# Side-chain replacements in a nanobody against carboxypeptidase Z

A loop methionine stood out at this site on human carboxypeptidase Z (CPZ), next to a helical surface of leucines, isoleucines and valine. The binder was a 121-residue nanobody. Nothing went to the bench: all structures and effects on binding were computed.

Target sequence: NPAGECHRPPAADSATCVDLQLRTCSDAAYNHTTFPNLLQHRSWEVVEASSEYILLSVLHQLLEGQCNPDLRLLGCAVLAPRCEGGWVRRPCRHICEGLREVCQPAFDAIDMAWPYFLDCHRYFTREDEGCYDP

Starting nanobody: QVQLQESGGGLVQPGGSLRLSCAASGFTFDDYGMSWVRQAPGEGREWVSSISSSGGRTWYADSVKGRFTIARDNVKNTLYLLMDSLKSDDTAVYYCAKPHSKGQWWLSDYWGQGTQVTVSS

The predicted pose of the binder on its target:
């Protein structure tokens, strides 16, 4: 079972790890990812053209430095999920939930809802399911 | 349906100025924040500026801060980008962008046809 996720299908072909190539995510704690990512993007060209990646690349400016880098790295775990030894590791749900609680006032100040691609229950897993802290 | 029509582009010398306009229809304009995004040949899309639904907040990419001004007229349903002190690396097709939903105002899912800005001597 490549993904180890009970409620979501694993990333397709998660046994194949590739180099992480997103500039916005170059400081991630891991160097390998897989396609499709958690949003079903299938190539770097698709990721880099996506609204999700564009937002992620400018979030620090929009939030005036608040929540950076933790929030950006959380998004990186969705767009370029950690791939290790042929397995995709999902980021921990409790990290997502904690950041949302802390960061929600910054989003409220700019009238922006929490991004749909950072949904803590859709893309993030529980600790007892083998998640990692991004 | 959502329609966004950019205009005001053209050829201009370095140091010059242009005003871009985006006529919006097919949605309640003042419910949404709006953005300008640009794309130079052979490059990915680059965010330029955003403005809140009321116009009370504006944001700028570092590359254009101090030179560009975003504005909106919610009576005329028009978004503007005032570009001063233009440089050759501002050459691009400029797009007006609308988000899918009000709460996700930054995630731009609708784009106009674009207007070409060329900065060259």
């Amino acid at each position: 079972n490549p993904a180890g996720e009970c409620h979501r299908p694993p990333a397709a072909d998660s046994a194949t790890c590739v180099d992480l190539q997103l500039r916005t995510c170059s400081d991630a704690a891991y160097n390998h990812t897989t396609f499709p990512n958690l949003l079903q993007h299938r190539s770097w060209e698709v990721v880099e053209a996506s609204s999700e990646y564009i937002l992620l690349s400018v979030l620090h400016q929009l939030l005036e430095g608040q929540c950076n880098p933790d929030l950006r790295l959380l998004g990186c775990a969705v767009l370029a999920p950690r791939c290790e030894g042929g397995w995709v590791r999902r980021p921990c749900r409790h990290i997502c939930e904690g950041l949302r609680e802390v960061c929600q006032p910054a989003f409220d100040a700019i009238d922006m809802a929490w991004p749909y691609f950072l949904d803590c229950h859709r893309y993030f897993t529980r600790e007892d399911e083998g998640c990692y802290d991004p | 349906q959502v329609q966004l029509q950019e205009s005001g582009g053209g050829l201009v010398q370095p140091g010059g100025s242009l005003r871009l306009s985006c006529a919006a229809s097919g949605f309640t304009f003042d419910d949404y924040g709006m953005s300008w995004v640009r794309q130079a040949p052979g490059e990915g899309r680059e965010w330029v500026s955003s403005i809140s639904s009321s116009g009370g907040r504006t944001w700028y990419a570092d590359s254009v801060k101090g030179r560009f001004t975003i504005a909106r007229d919610n009576v005329k349903n028009t978004l503007y980008l005032l570009m001063d002190s233009l440089k050759s690396d501002d050459t691009a097709v400029y797009y007006c962008a609308k988000p899918h939903s009000k709460g996700q105002w930054w995630l731009s899912d609708y784009w106009g046809q674009g207007t070409q800005v060329t900065v060259s001597s």

Numbering ran sequentially along each chain, without an antibody scheme, making that methionine M112. Each variant was built on the template, the best design up to that point.

## D109T

In the binder's CDR3, D109 only grazed target S51. The predicted outcome of replacing it with threonine was a loss of affinity. T109 found no stable partner, and binder W106 and L107 lost packing on target L55, V58 and L62, so the aspartate may have helped position the loop.

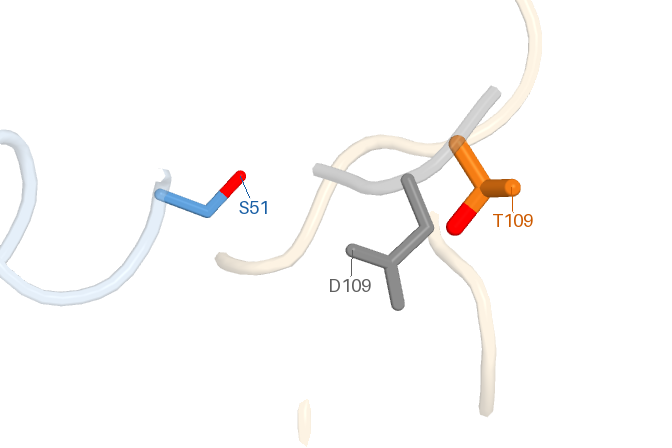
D109T beside target S51, with the old side chain gray, the new one orange and target residues blue. Here and below, any dashes link polar atoms that lie close in one sampled model; some don't hold up in repeat predictions, and the text doesn't count them.

## R57V

R57, in CDR2, brushed target E64, A109 and I110. The modelled interaction with the R57V variant was essentially unaffected, and the template stayed. Valine made no lasting contact, suggesting that the arginine contributed little in this pose.

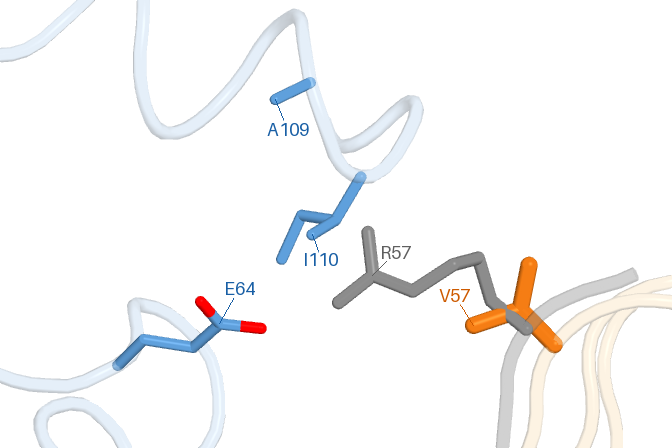
R57V with target E64, A109 and I110.

## L107P

CDR3's L107 lay against target S51, L55, Y116 and F117. With proline there, predicted binding improved greatly, and this variant became the template.

The nanobody shifted, setting P107 and framework V37 on target I54. Binder E43 formed a salt bridge with target R23, and binder R45 a backbone hydrogen bond with target E48, while binder W59 left target L62 and I110. Proline restricts the backbone, which may have favored a loop shape suited to this pose.

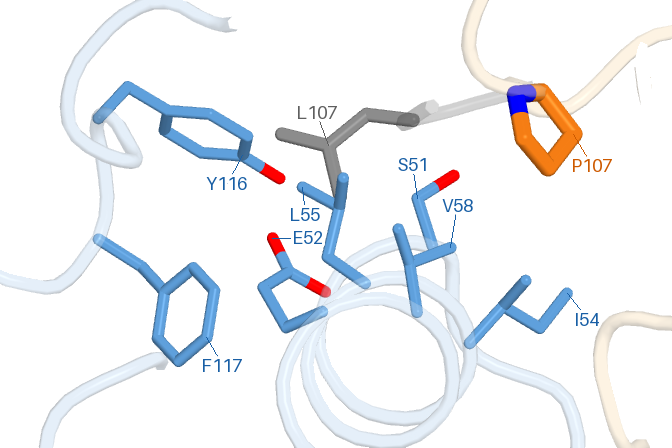
L107P among target S51, I54, L55, Y116 and F117.

## R57N+W106L

Binder R57 now hydrogen-bonded to the backbone of target A109, and CDR3's W106 rested on target L55, M112 and A113. The prediction for the pair was a large loss of affinity. N57 merely skimmed target D111, L106 reached target L55, V58 and M112, and the framework contacts of V37, E43 and R45 just described were lost. Either shorter side chain could have been responsible.

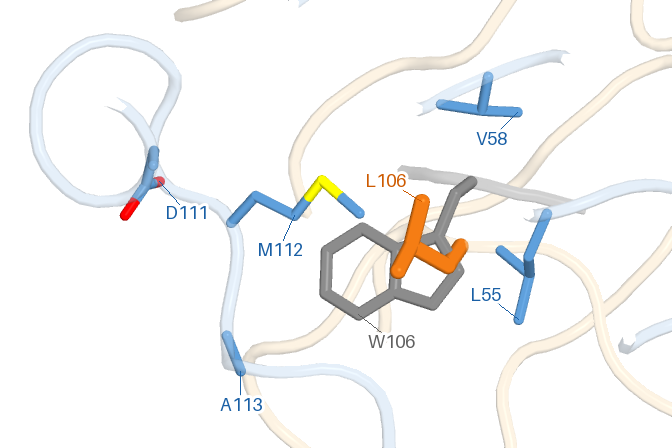
W106L with target L55, V58, M112 and A113.

## W105F+W106Y

Binder W105 covered target V58, L62 and M112 and hydrogen-bonded to the backbone of target I110 and D111, while its neighbor W106 met target L55, M112 and A113. The computed interaction with this variant suffered badly.

In a shifted pose, F105 contacted target L62, I110 and M112, and Y106 moved to target S51, I54 and L55. Phenylalanine lacks the indole NH, which probably explained the missing hydrogen bonds, though its cost could not be separated from the tyrosine's.

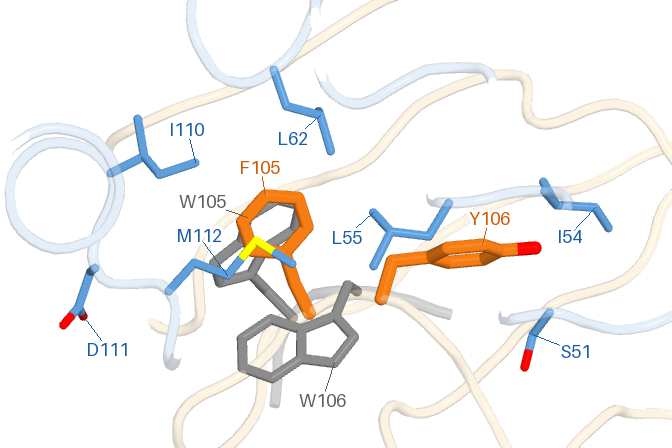
W105F+W106Y with target S51, I54, L55, L62, I110 and M112.

## W105L+P107W

Here the replacements fell on W105, with its hydrophobic contacts and bonds to the target backbone, and on P107, which sat on target I54. Predicted binding fell sharply. The pose moved, and W107 spread over target S51, I54, L55 and V58, but L105 hardly reached target I110 and D111. The added packing apparently could not make up for losing the indole at 105, the proline, or both.

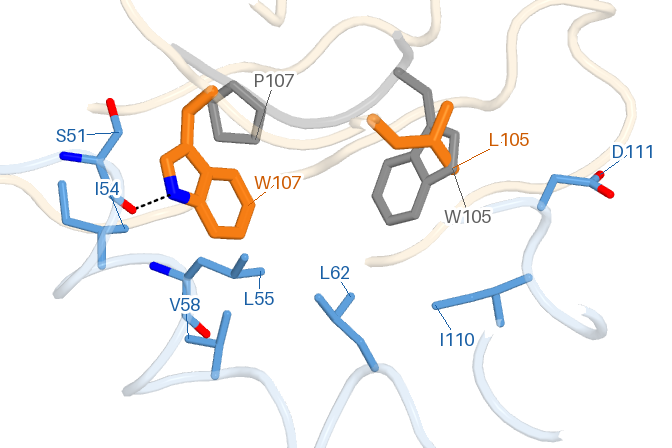
W105L+P107W with target S51, I54, L55, V58, I110 and D111.

## Q104Y+W106F

CDR3's Q104 had no steady partner, whereas W106 touched target L55, M112 and A113. The predicted outcome was a gain of affinity, and both replacements joined L107P in the template.

The pose changed again. Y104 lay along target A113 to Y116, hydrogen-bonding to the backbone of W114 and Y116, and F106 settled on target S51, I54 and L55. Binder R57 gained a salt bridge to target D111, and binder W59 packed against target I110 and D111. An idle position acquiring a ring was a plausible explanation, but neither replacement was tested alone.

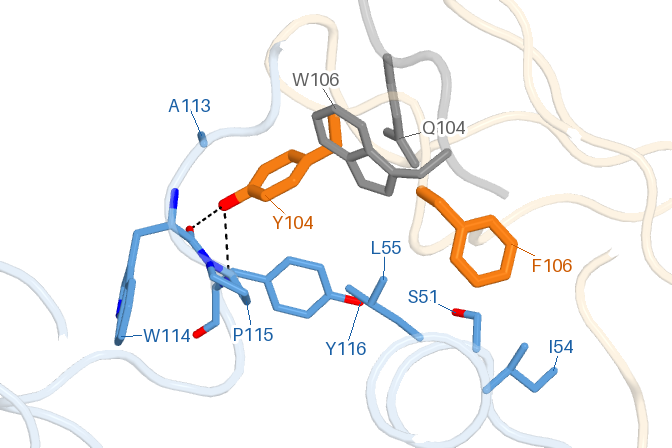
Q104Y+W106F with target S51, I54, L55 and A113 to Y116.

## S108F

S108, in CDR3, made a backbone hydrogen bond to target S51. The modelled interaction with the S108F variant was about the same, so serine stayed. F108 kept the bond and added packing on target S51 and I54, but binder Y104 lost contacts with target A113, W114 and P115, perhaps cancelling the benefit.

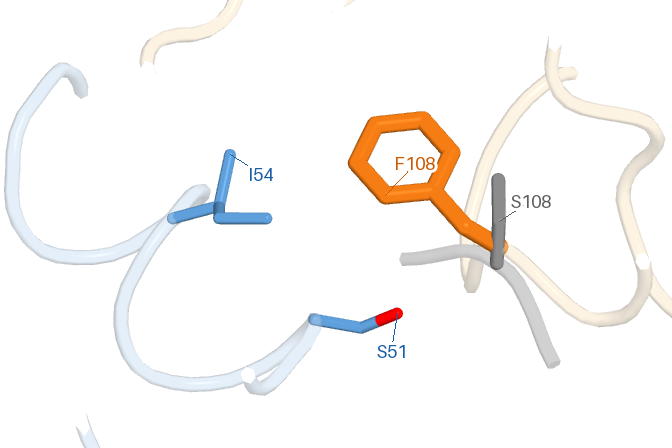
S108F beside target S51 and I54.

## S108Y

The same serine, bonded to target S51, was next replaced with tyrosine. Predicted binding suffered. Y108 lost that bond and only glanced off target S51 and I54, while binder Y104 lost its bonds to the target backbone. The hydroxyl may have kept the ring from seating.

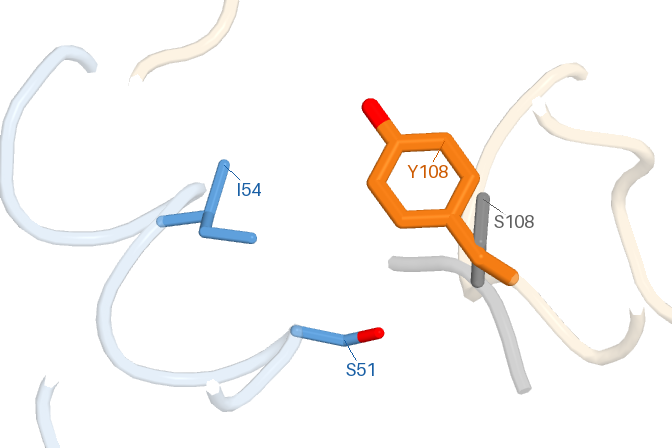
S108Y beside target S51 and I54.

## S108W

Tryptophan then took the place of S108, still the partner of target S51. The prediction was a gain of affinity, and S108W entered the template.

W108 packed against target S51 and I54 without the hydrogen bond. Binder Y104 gave up contacts with target W114 and P115, but both it and binder F106 now reached target M112. Since phenylalanine had covered the same two residues to no advantage, this closing around the methionine may have made the difference.

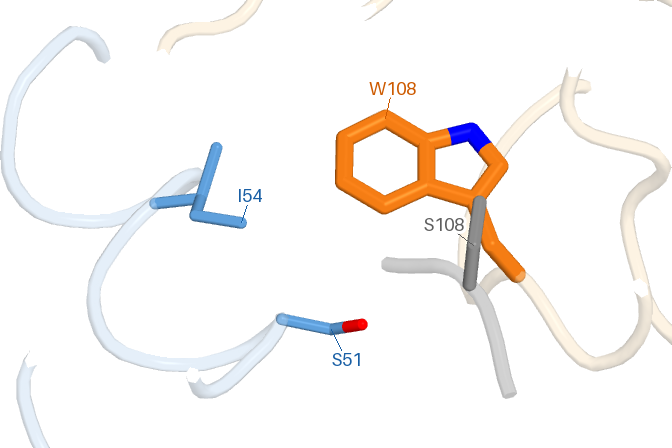
S108W beside target S51 and I54.

## W59Y

CDR2's W59 leaned on target I110 and D111. The computed interaction with the W59Y variant suffered greatly. Y59 still touched target I110 and hydrogen-bonded to D111, although binder R57 lost its bond to target A109. The broader indole probably fitted better, but the contacts did not fully explain so large a drop.

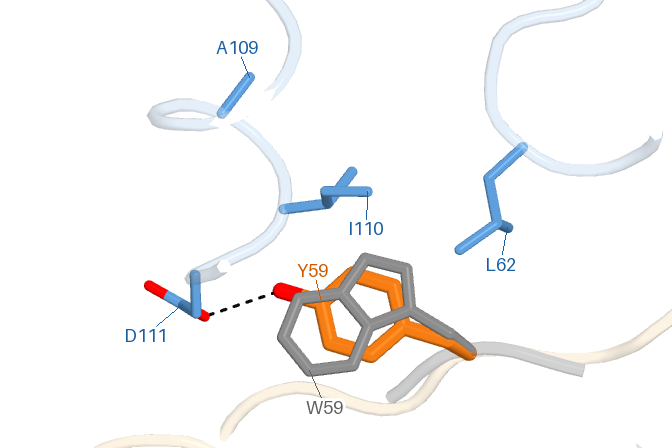
W59Y with target L62, A109, I110 and D111.

## W59I

Isoleucine was also tried in place of the indole lying on target I110 and D111. Predicted binding was far weaker. I59 met target V58 and L62 in a shifted pose, and framework W47 lost its hold on those residues. Hydrophobicity alone seemed insufficient at 59.

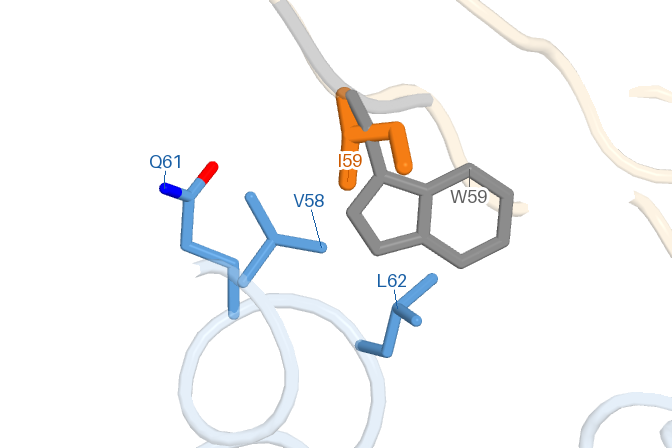
W59I with target V58, Q61 and L62, the old binder laid onto the new pose.

## F106K

Binder F106 nestled among target S51, L55, M112, Y116 and F117. The predicted outcome with lysine was a loss of affinity. K106 held no steady contact, the pose shifted, and binder W59 came off target I110 and D111. Burying a charge in this largely nonpolar patch was presumably too costly.

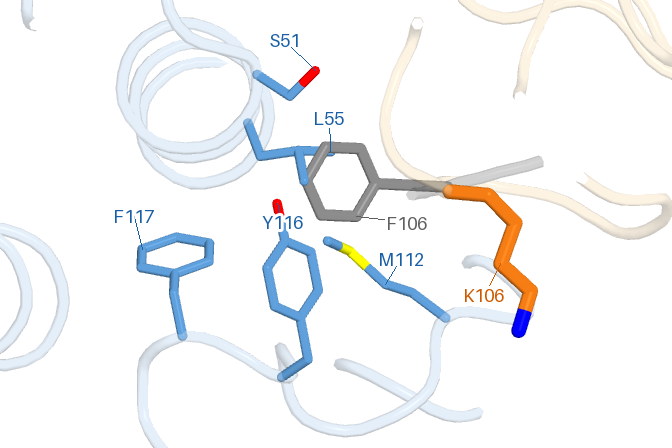
F106K among target S51, L55, M112, Y116 and F117.

## W59H+F106M

This variant changed both W59, on target I110 and D111, and F106, in the patch around target L55 and M112. Its modelled interaction with CPZ suffered severely. H59 touched target L62 and I110, while M106 retained only target L55 and M112. Poorer coverage at either position could have contributed.

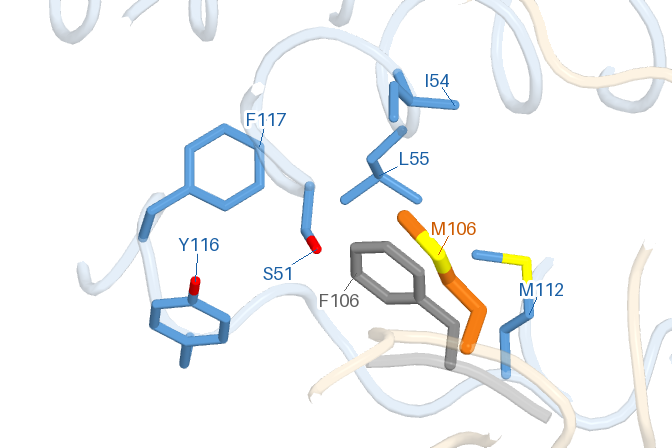
F106M among target S51, I54, L55, M112, Y116 and F117.

## What CPZ wants from a binder

The best design was Q104Y+W106F+L107P+S108W, predicted to bind far better than the start, with a confidently modelled interface.

Final sequence: QVQLQESGGGLVQPGGSLRLSCAASGFTFDDYGMSWVRQAPGEGREWVSSISSSGGRTWYADSVKGRFTIARDNVKNTLYLLMDSLKSDDTAVYYCAKPHSKGYWFPWDYWGQGTQVTVSS

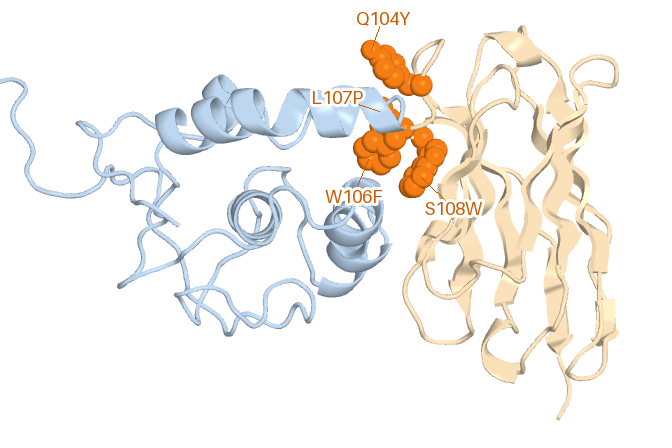
The final complex, with CPZ pale blue, the nanobody pale orange and side chains differing from the start as orange spheres.

The predictions favored an aromatic CDR3 gathered around target M112 and the adjacent helix. Binder Y104 lay along the target loop, W105 spanned target L62 and M112 while bonding to the I110 backbone, and F106 filled the nonpolar patch by target L55. Proline at 107 gave the largest predicted gain of any single replacement, and tryptophan was the preferred ring at 108, over target S51 and I54.

Outside CDR3, they favored tryptophan at 59, against target I110 and D111. Binder R57 paired with target D111, and framework R45, W47 and D62 lined the target helix from I54 to L62.

They weighed against smaller side chains at binder position 59, lysine at 106, tyrosine at 108 and threonine at 109. They also favored keeping W105, although it was only ever replaced together with a second residue.